Student: How does a nanobody grip a site made mostly of loops, where methionines, cysteines and exposed backbone mix with a few charges? The target is a metal-binding protein from Neisseriales.

Target sequence: MNKRLHWAAAALAISLISPLAAAADGLMHKDPYCGCCTAWAEHMQKNGVALQSRNEADMSTVKAKLKVPADLRSCHTAEIGGYVFEGHVPADLVKKVLKDKPKIVGLAVPGMPMGSPGMEGPSKQSYQVLSFDEQGRRSVYATR

Starting nanobody: EVQLVESGGGLVQAGGSLRLSCVASGITIRFPSMAWYRQPPGNERDWVATINSQITNYADSVKGRFTVSRDNAKNTLYLQMNSLEPEDTATYYCWDFDHKIWGQGTLVTVSS

Predicted starting complex, target first:
Amino acid sequence: MNKRLHWAAAALAISLISPLAAAADGLMHKDPYCGCCTAWAEHMQKNGVALQSRNEADMSTVKAKLKVPADLRSCHTAEIGGYVFEGHVPADLVKKVLKDKPKIVGLAVPGMPMGSPGMEGPSKQSYQVLSFDEQGRRSVYATR
Amino acid sequence: EVQLVESGGGLVQAGGSLRLSCVASGITIRFPSMAWYRQPPGNERDWVATINSQITNYADSVKGRFTVSRDNAKNTLYLQMNSLEPEDTATYYCWDFDHKIWGQGTLVTVSS
């Protein structure tokens, strides 16, 4: 009967069932030496979106497979919740897409705008976050 | 220790060209995210250009006139500046996003 008083052990088992180490919310494809890609993944993790990173020898093949329009391409490409996120997309917009489930392929931040997540530095420029569909049609999703 | 050393500044007449270099030591710059900034006399540092392995990007004031590039074998970042104007007068700095360091700067003076 006193062994059952170790409900703390059951609570410990629930803590061990916390799958933090075993679960990723998505996959980020990157060039092996991309430092800003890693910084973006850290931004995502700080905001509750855990990414597994995969080094790719040929990012252009990955981007073509994931239907990223050529003129919207950036450093890295992430697959999260059935959506594609190209480049330094802010985590709040990633989470908004995952919540709203819009009828799009994903979001892109073309280039590497100064001050976008993972591109923090001494200055910030305004940039657009674009949605794109399967036909490569784009719209302004947000301005930052 | 990582160091960035800019060179190639000098006096040039308006309409002229200049090529700046930023030599990195203590790192392999195969695919780093780097930028050029400039500080006009009496002003703050302004962003000029950014480069990494996939893309380049430029401030509107220099698009079409300036080109950023690099030579990985020489660990060197370049800024080719064409059609220079007096408002391009500044101390030019390179910036490394990964290590968050500045170079010492190189002065560019564009005379009218």
């Amino acid at each position: 009967m006193n062994k059952r008083l170790h409900w703390a052990a059951a609570a410990l088992a629930i803590s061990l069932i916390s799958p933090l180490a075993a679960a990723a919310d998505g996959l980020m494809h990157k060039d092996p030496y991309c430092g800003c890609c890693t910084a973006w993944a850290e931004h995502m993790q700080k905001n509750g979106v855990a990414l597994q990173s995969r080094n790719e020898a040929d990012m252009s093949t990955v981007k073509a497979k994931l239907k990223v329009p050529a003129d919207l391409r950036s450093c890295h490409t992430a697959e999260i919740g059935g959506y594609v996120f190209e480049g330094h997309v802010p985590a709040d917009l990633v989470k908004k897409v995952l919540k709203d489930k819009p009828k799009i392929v994903g979001l892109a931040v073309p280039g590497m705008p100064m001050g976008s997540p993972g591109m923090e530095g001494p200055s910030k420029q305004s940039y657009q976050v674009l949605s794109f569909d399967e036909q490569g049609r784009r719209s302004v999703y947000a301005t930052r | 220790e990582v160091q960035l050393v800019e060179s190639g500044g000098g006096l040039v007449q308006a309409g002229g060209s200049l090529r700046l270099s930023c030599v990195a030591s203590g790192i392999t710059i195969r695919f780093p995210s780097m930028a050029w900034y400039r500080q006009p006399p009496g002003n703050e540092r302004d962003w000029v250009a950014t480069i990494n392995s996939q893309i380049t990007n430029y401030a509107d004031s220099v698009k079409g006139r300036f080109t950023v590039s690099r030579d990985n074998a020489k660990n060197t970042l370049y800024l080719q500046m064409n059609s220079l104007e007096p408002e391009d007068t500044a101390t030019y700095y390179c910036w490394d996003f990964d290590h968050k360091i500045w170079g010492q700067g190189t002065l560019v003076t564009v005379s009218s």

Tutor: Greasy side chains need covering, while backbone groups need hydrogen-bond partners. Every structure and binding verdict here is computed, not measured. Numbering runs sequentially along each chain, with no antibody scheme, and all mutations are in the nanobody.

Student: In CDR2, Ser53 grazes target Asp31, Ile55 rests on target Gly111 and Met112, and Asn57 brushes that methionine. How does S53D/I55M/N57P affect binding?

Tutor: Predicted binding is about the same, so the start remains the working design. Met55 reaches target Arg73 and Ser74, and Pro57 meets target Met112, but Asp53 sits near the like charge of target Asp31. Gains and costs may cancel.

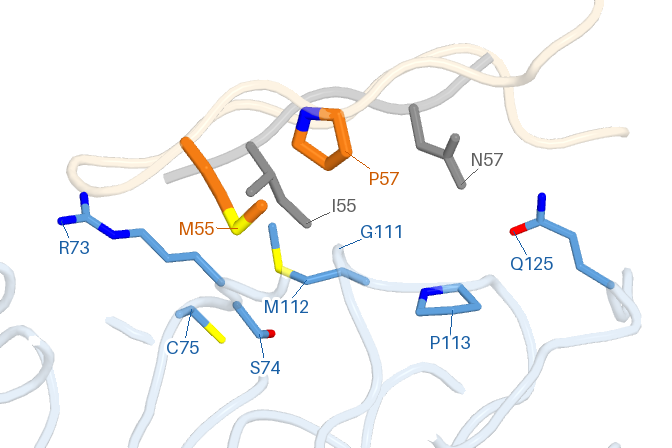
I55M and N57P near target Arg73, Ser74, Gly111 and Met112, with old side chains gray, new ones orange and target residues blue. Here and below, any dashes link polar atoms that lie close in one sampled model; the discussion ignores those that don't recur across predictions.

Student: Would N57R, replacing that light touch on target Met112, be worth keeping?

Tutor: Not especially; modelled binding barely changes. Arginine lies against target Gly111, but forms no salt bridge that would use its charge.

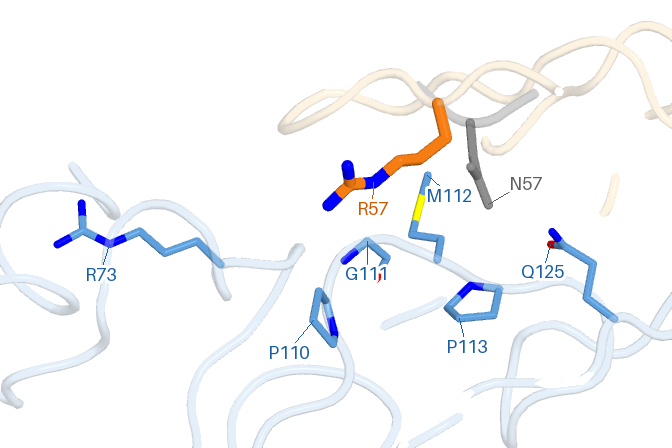
N57R near target Gly111 and Met112.

Student: Gain, loss or no change from I55M alone, against target Gly111 and Met112?

Tutor: A predicted gain, and it becomes the working design. Methionine keeps those contacts and adds target Ser74 and Cys75, while binder Gln54 meets target Asp31. A longer, flexible chain probably bridges the two loops better.

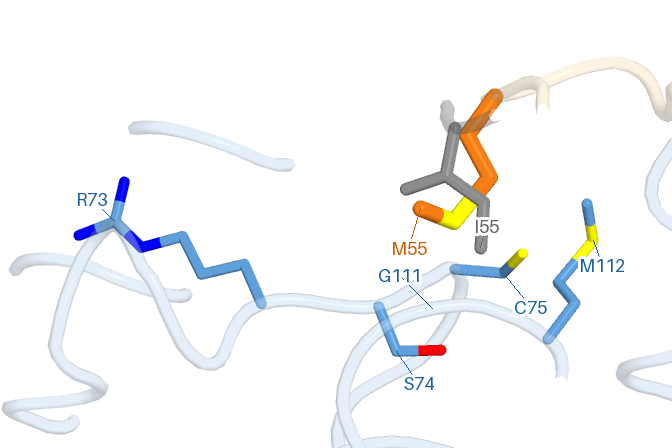
I55M with target Ser74, Cys75, Gly111 and Met112.

Student: With Met55 spanning those loops, what does M55T do?

Tutor: Predicted binding weakens, so methionine stays. Threonine makes no lasting contact, probably being too short, and binder Phe31 also loses target Tyr33.

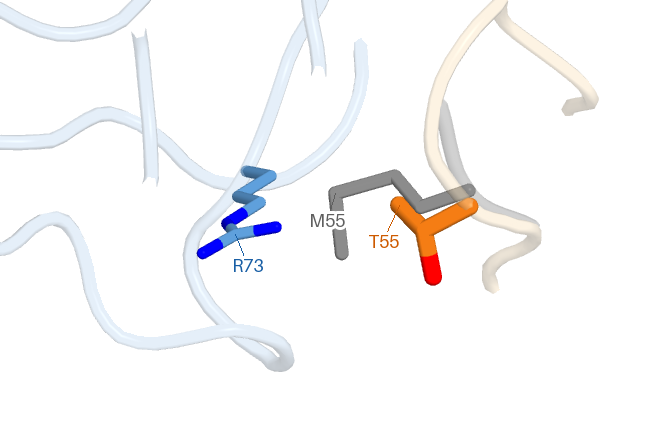
M55T near target Arg73, with the old binder laid onto the new pose.

Student: Ser33 in CDR1 only skims target Cys36. Is S33T worth adopting?

Tutor: Yes, computed binding improves, and it joins the working design. Threonine leans on target Met119. Its extra methyl probably supplies nonpolar contact without sacrificing the hydroxyl.

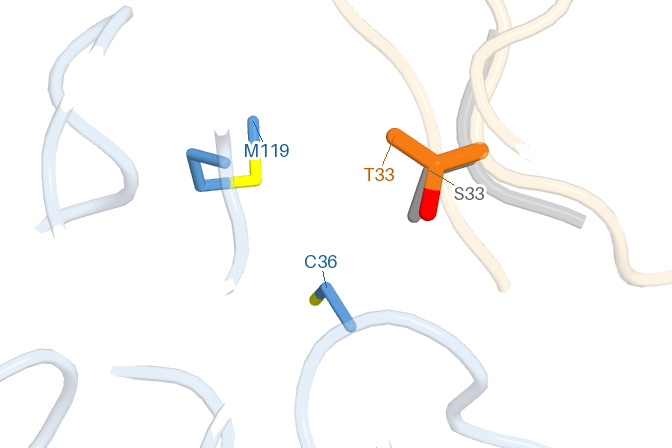
S33T with target Cys36 and Met119.

Student: Phe97 in CDR3 covers target Met114, Met119 and Glu120. Gain, loss or no change from F97D?

Tutor: A predicted loss, so phenylalanine stays. Aspartate leaves the methionines and merely grazes target Glu120 and Gly121. A small anion seems ill suited to a greasy patch bordered by an acid.

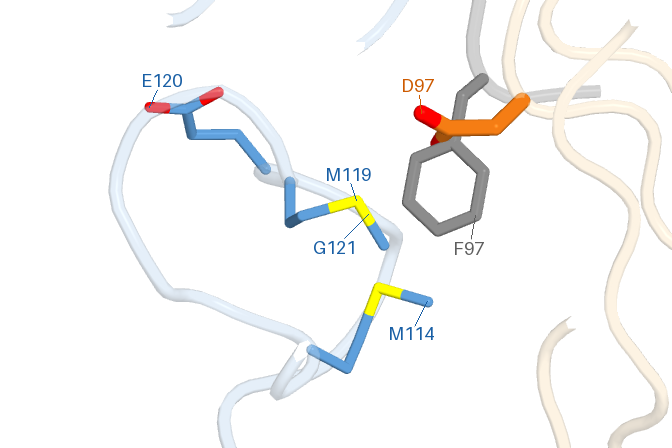
F97D with target Met114, Met119, Glu120 and Gly121.

Student: Thr50 and Asn52 in CDR2 both touch target Met112. What is the impact of T50R/N52E?

Tutor: Predicted binding falls sharply, and the pair is dropped. The mutant has no reliable docked arrangement, so its contacts cannot be read. Long, charged side chains may not fit beside the methionine, but neither mutation can be blamed alone.

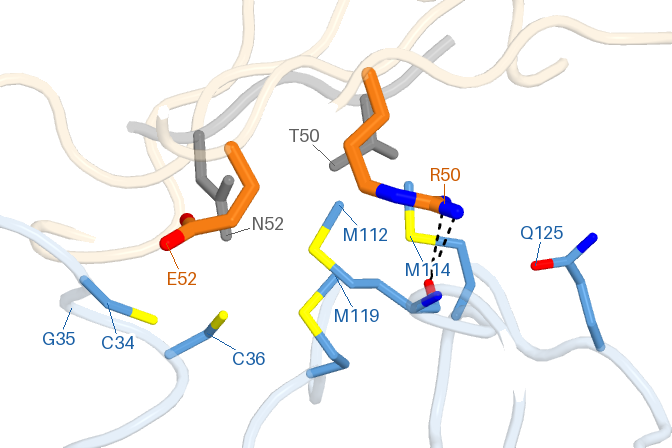
T50R and N52E near target Cys34, Cys36, Met112 and Met114.

Student: Met55 still touches target Ser74, Cys75, Gly111 and Met112. Would M55F be worth keeping?

Tutor: No, modelled binding declines. The ring holds target Ser74 and Cys75 but loses Gly111 and Met112. Since isoleucine and threonine also trail methionine, flexible reach seems to matter more than bulk.

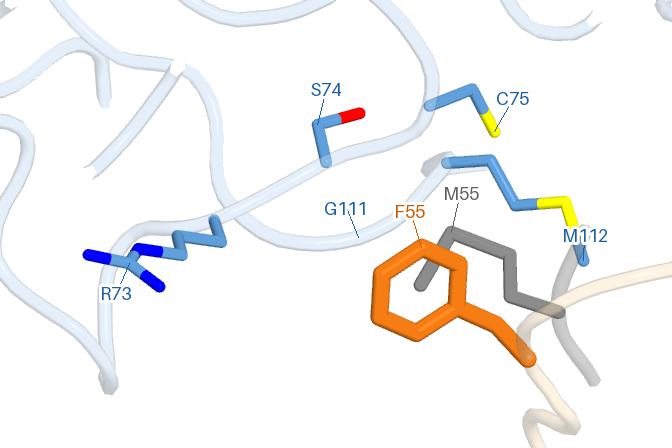
M55F with target Ser74, Cys75, Gly111 and Met112.

Student: Ser53 now hydrogen-bonds to target Asp31 and touches target Tyr33, while Asn57 skims target Met112 and Pro113. Gain, loss or no change from S53G/N57Q?

Tutor: A predicted gain, and both carry forward. Gln57 lies against target Met112 and hydrogen-bonds to its backbone. Binder residues 53 and 54 let go of target Asp31, but binder Thr33 and Asn52 gain backbone bonds to target Cys36 and Gly35, respectively. Glutamine may supply reach and glycine room to settle, though their shares are unknown.

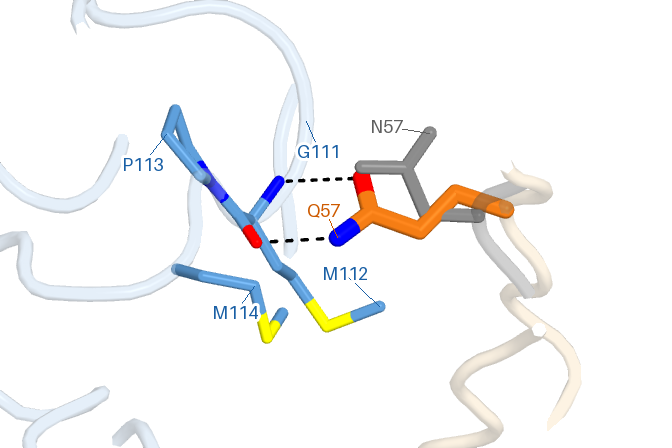
N57Q with target Gly111, Met112 and Pro113.

Student: Arg30 in CDR1 lies against target Tyr33. How does R30D affect binding?

Tutor: Predicted binding decreases, so arginine stays. Aspartate has no stable contact here. In this CDR1, arginine's length may help it reach the ring.

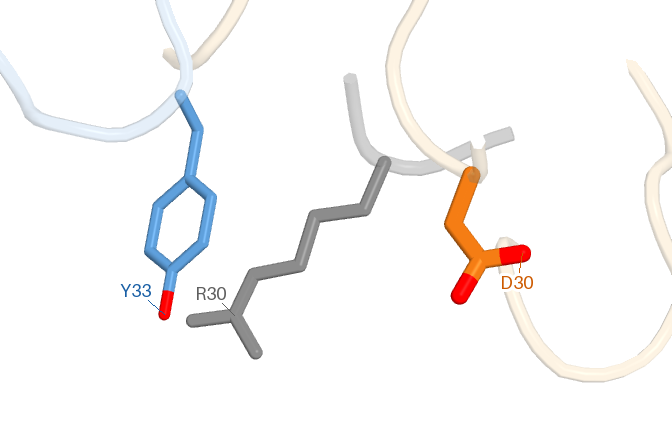
R30D near target Tyr33.

Student: Thr33 bonds to the backbone of target Cys36 and touches target Met119. Is T33P worth adopting?

Tutor: No, computed binding declines. Proline touches both residues, but the hydrogen bond disappears. Having neither a hydroxyl nor a backbone NH, it probably supplies only the nonpolar half of threonine's role.

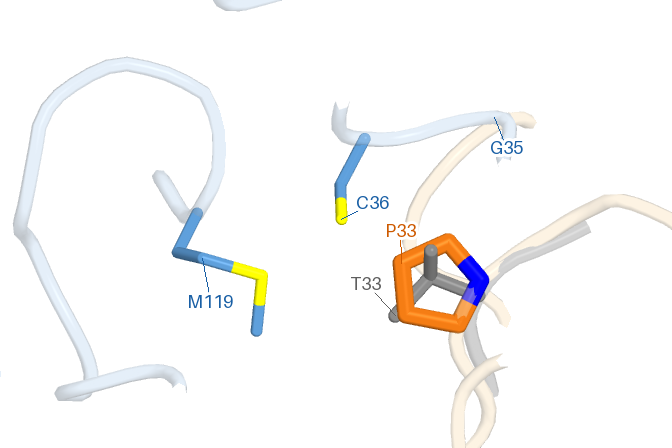
T33P with target Cys36 and Met119.

Student: Thr50 now rests on target Met114. Gain, loss or no change from T50A?

Tutor: Essentially no predicted change, and threonine stays. Alanine only brushes target Met112 and Met114, so threonine's extra contact seems to contribute little.

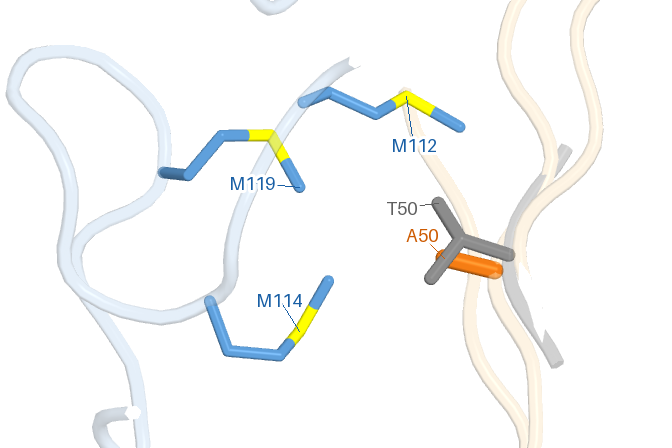
T50A with target Met112 and Met114.

Student: Gln54 in CDR2 has no lasting contact, while in CDR3 Asp98 grazes target Gly35 and Lys100 grazes target Glu120. What does Q54G/D98H/K100I do?

Tutor: Predicted binding drops steeply, and the mutant is set aside. None of the new residues engages the target, and losing such faint contacts hardly explains the drop. Altered loop shape or charge is only a guess.

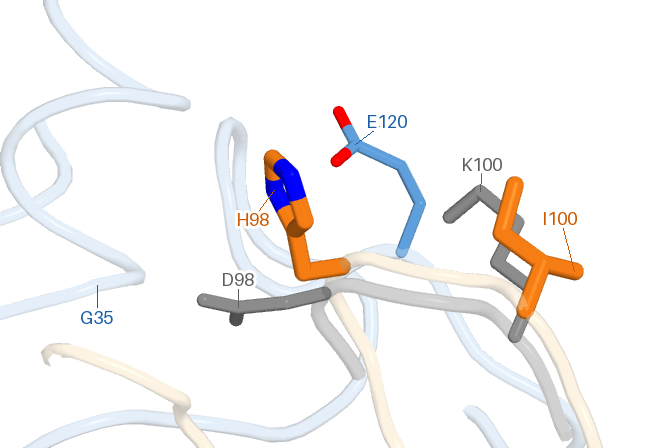
D98H and K100I near target Gly35 and Glu120.

Student: Gly53 skims target Tyr33, and Trp95 in CDR3 sits on target Pro122. Would G53S/W95I be worth keeping?

Tutor: No, modelled binding is far weaker. Ser53 regains its bond to target Asp31, but Ile95 loses the proline, and binder Arg30 and Thr33 lose their contacts too. Aromatic rings stack well on proline, so removing tryptophan is a likely cause, although the serine also undoes part of an earlier successful pair.

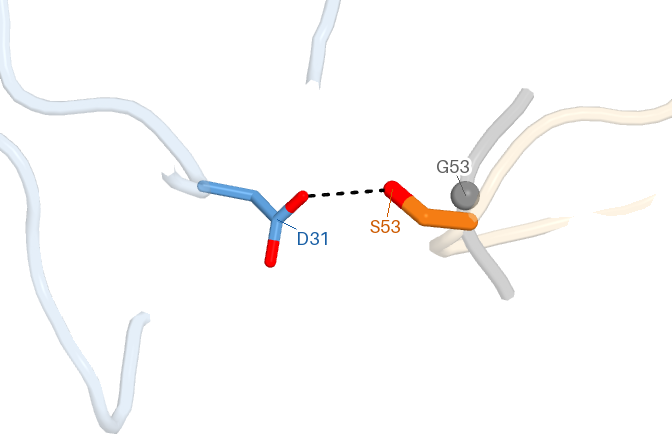
G53S with target Asp31.

Student: Phe31 touches target Tyr33, and Pro32 has no regular partner. Asn52 touches target Cys34, Cys36 and Met112 and bonds to the backbone of target Gly35. Gain, loss or no change from F31N/P32H/N52S?

Tutor: A predicted gain, and all three enter the working design. Asn31 keeps target Tyr33 and adds a backbone-to-backbone bond with target Gly35, while His32 grazes both. Ser52 retains the Gly35 bond but sheds the other contacts. Replacing proline may free CDR1 to pair with the target backbone, though no mutation is isolated.

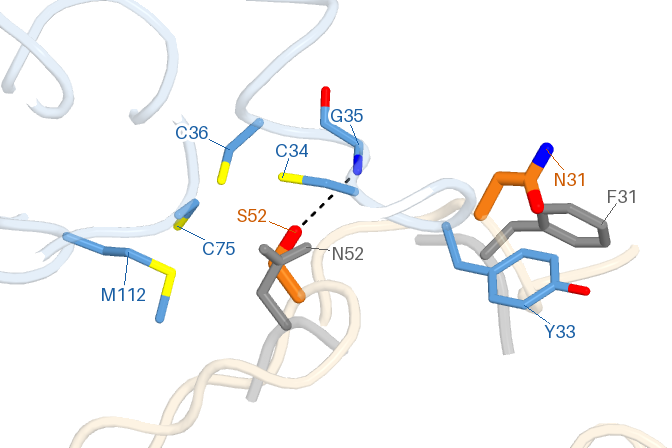
F31N and N52S with target Tyr33, Cys34, Gly35 and Cys36.

Student: Arg30 still meets target Tyr33, Thr56 in CDR2 brushes target Met112, and Asp98 brushes target Gly35. What is the impact of R30D/T56H/D98H?

Tutor: Predicted binding is about level, so none is kept. Neither histidine finds a partner, but this time Asp30 does touch target Tyr33. The remodelled CDR1 may bring a short side chain within reach, so R30D's earlier cost could depend on its neighbors.

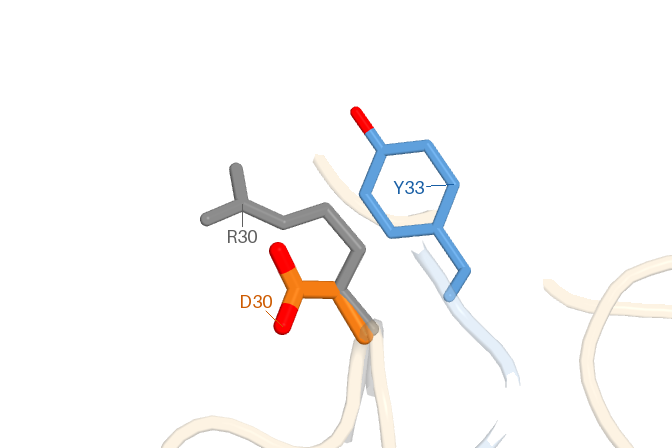
R30D with target Tyr33.

Student: Asn31 touches target Tyr33 and bonds to Gly35. Gly53 skims target Asp31, Tyr33 and Cys34. Phe97 covers target Met114, Met119, Glu120 and Gly121. Is N31L/G53I/F97L worth adopting?

Tutor: No, computed binding declines sharply. Leu31 keeps target Tyr33 but loses the backbone bond, Ile53 presses on target Tyr33 and Cys34, and Leu97 holds only the methionines. Binder Thr33 loses target Cys36, and binder Arg30 loses target Tyr33. New contacts from binder Trp47, Ser52 and Gln54 evidently do not compensate. Bulk at 53 may push CDR1 away, but the blame cannot be divided.

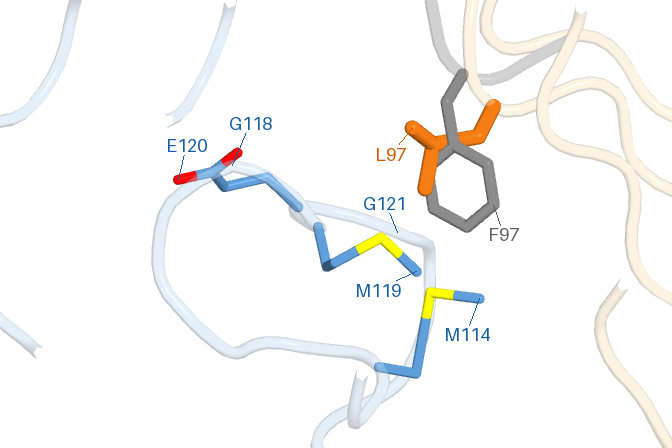
F97L with target Met114, Met119, Glu120 and Gly121.

Student: Gain, loss or no change from D98H alone, where aspartate grazes target Gly35?

Tutor: No appreciable predicted change, and aspartate stays. Histidine makes no lasting contact. That suggests Q54G or K100I mattered more in the earlier steep drop, although the working design has changed since.

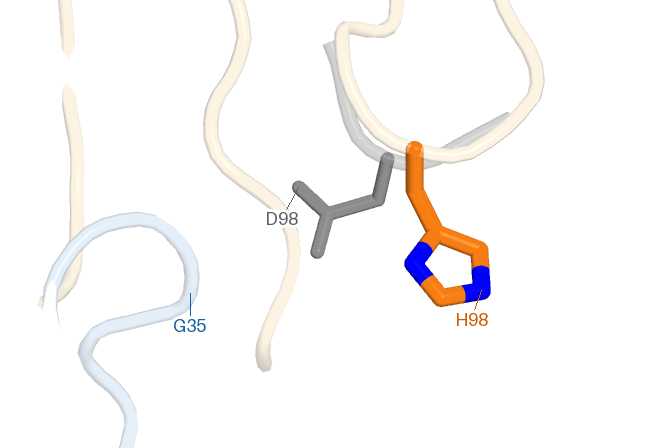
D98H near target Gly35.

Student: Which design comes out best?

Tutor: The one carrying F31N/P32H/S33T/N52S/S53G/I55M/N57Q. It is predicted to bind far better than the start, with a confidently modelled interface.

Final nanobody: EVQLVESGGGLVQAGGSLRLSCVASGITIRNHTMAWYRQPPGNERDWVATISGQMTQYADSVKGRFTVSRDNAKNTLYLQMNSLEPEDTATYYCWDFDHKIWGQGTLVTVSS

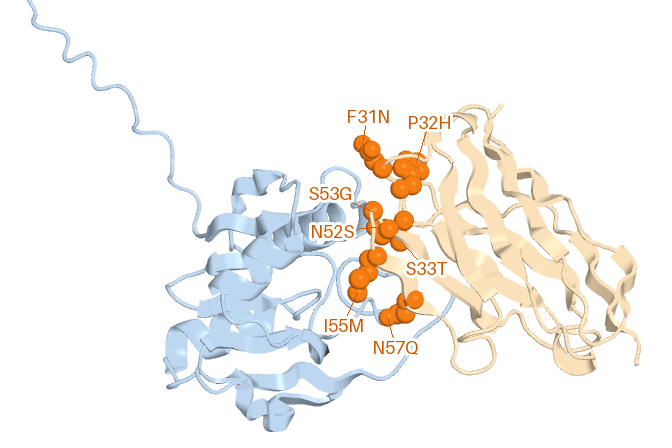
The final complex, with the target pale blue, the binder pale orange and side chains that differ from the start as orange spheres.

Student: So what does this target want from a binder?

Tutor: The predictions favor shaped nonpolar contact alongside hydrogen bonds to its backbone. Flexible methionine at binder position 55 bridges target Ser74 and Cys75 to Gly111 and Met112. Phenylalanine at 97 covers target Met114 and Met119, and threonine at 33 combines contact with target Met119 and a bond to the Cys36 backbone.

Binder Asn31 and Ser52 bond to the backbone of target Gly35, and binder Gln57 to that of target Met112. These, like His32 and Gly53 in the binder, are favored only as parts of combinations. Binder Arg30 leans on target Tyr33, and binder Trp95 shares target Pro122 with framework Tyr37 and Trp102. Those two, like framework Trp47 on target Met114, remain untested.

The predictions argue against a short or rigid side chain at 55, proline at 33 and aspartate at 97. Less certainly, they disfavor long charged residues at 50 and 52 together, bulk at 53 and losing the ring at 95. Alanine at 50 and histidine at 98 appear tolerated, but offer no predicted benefit.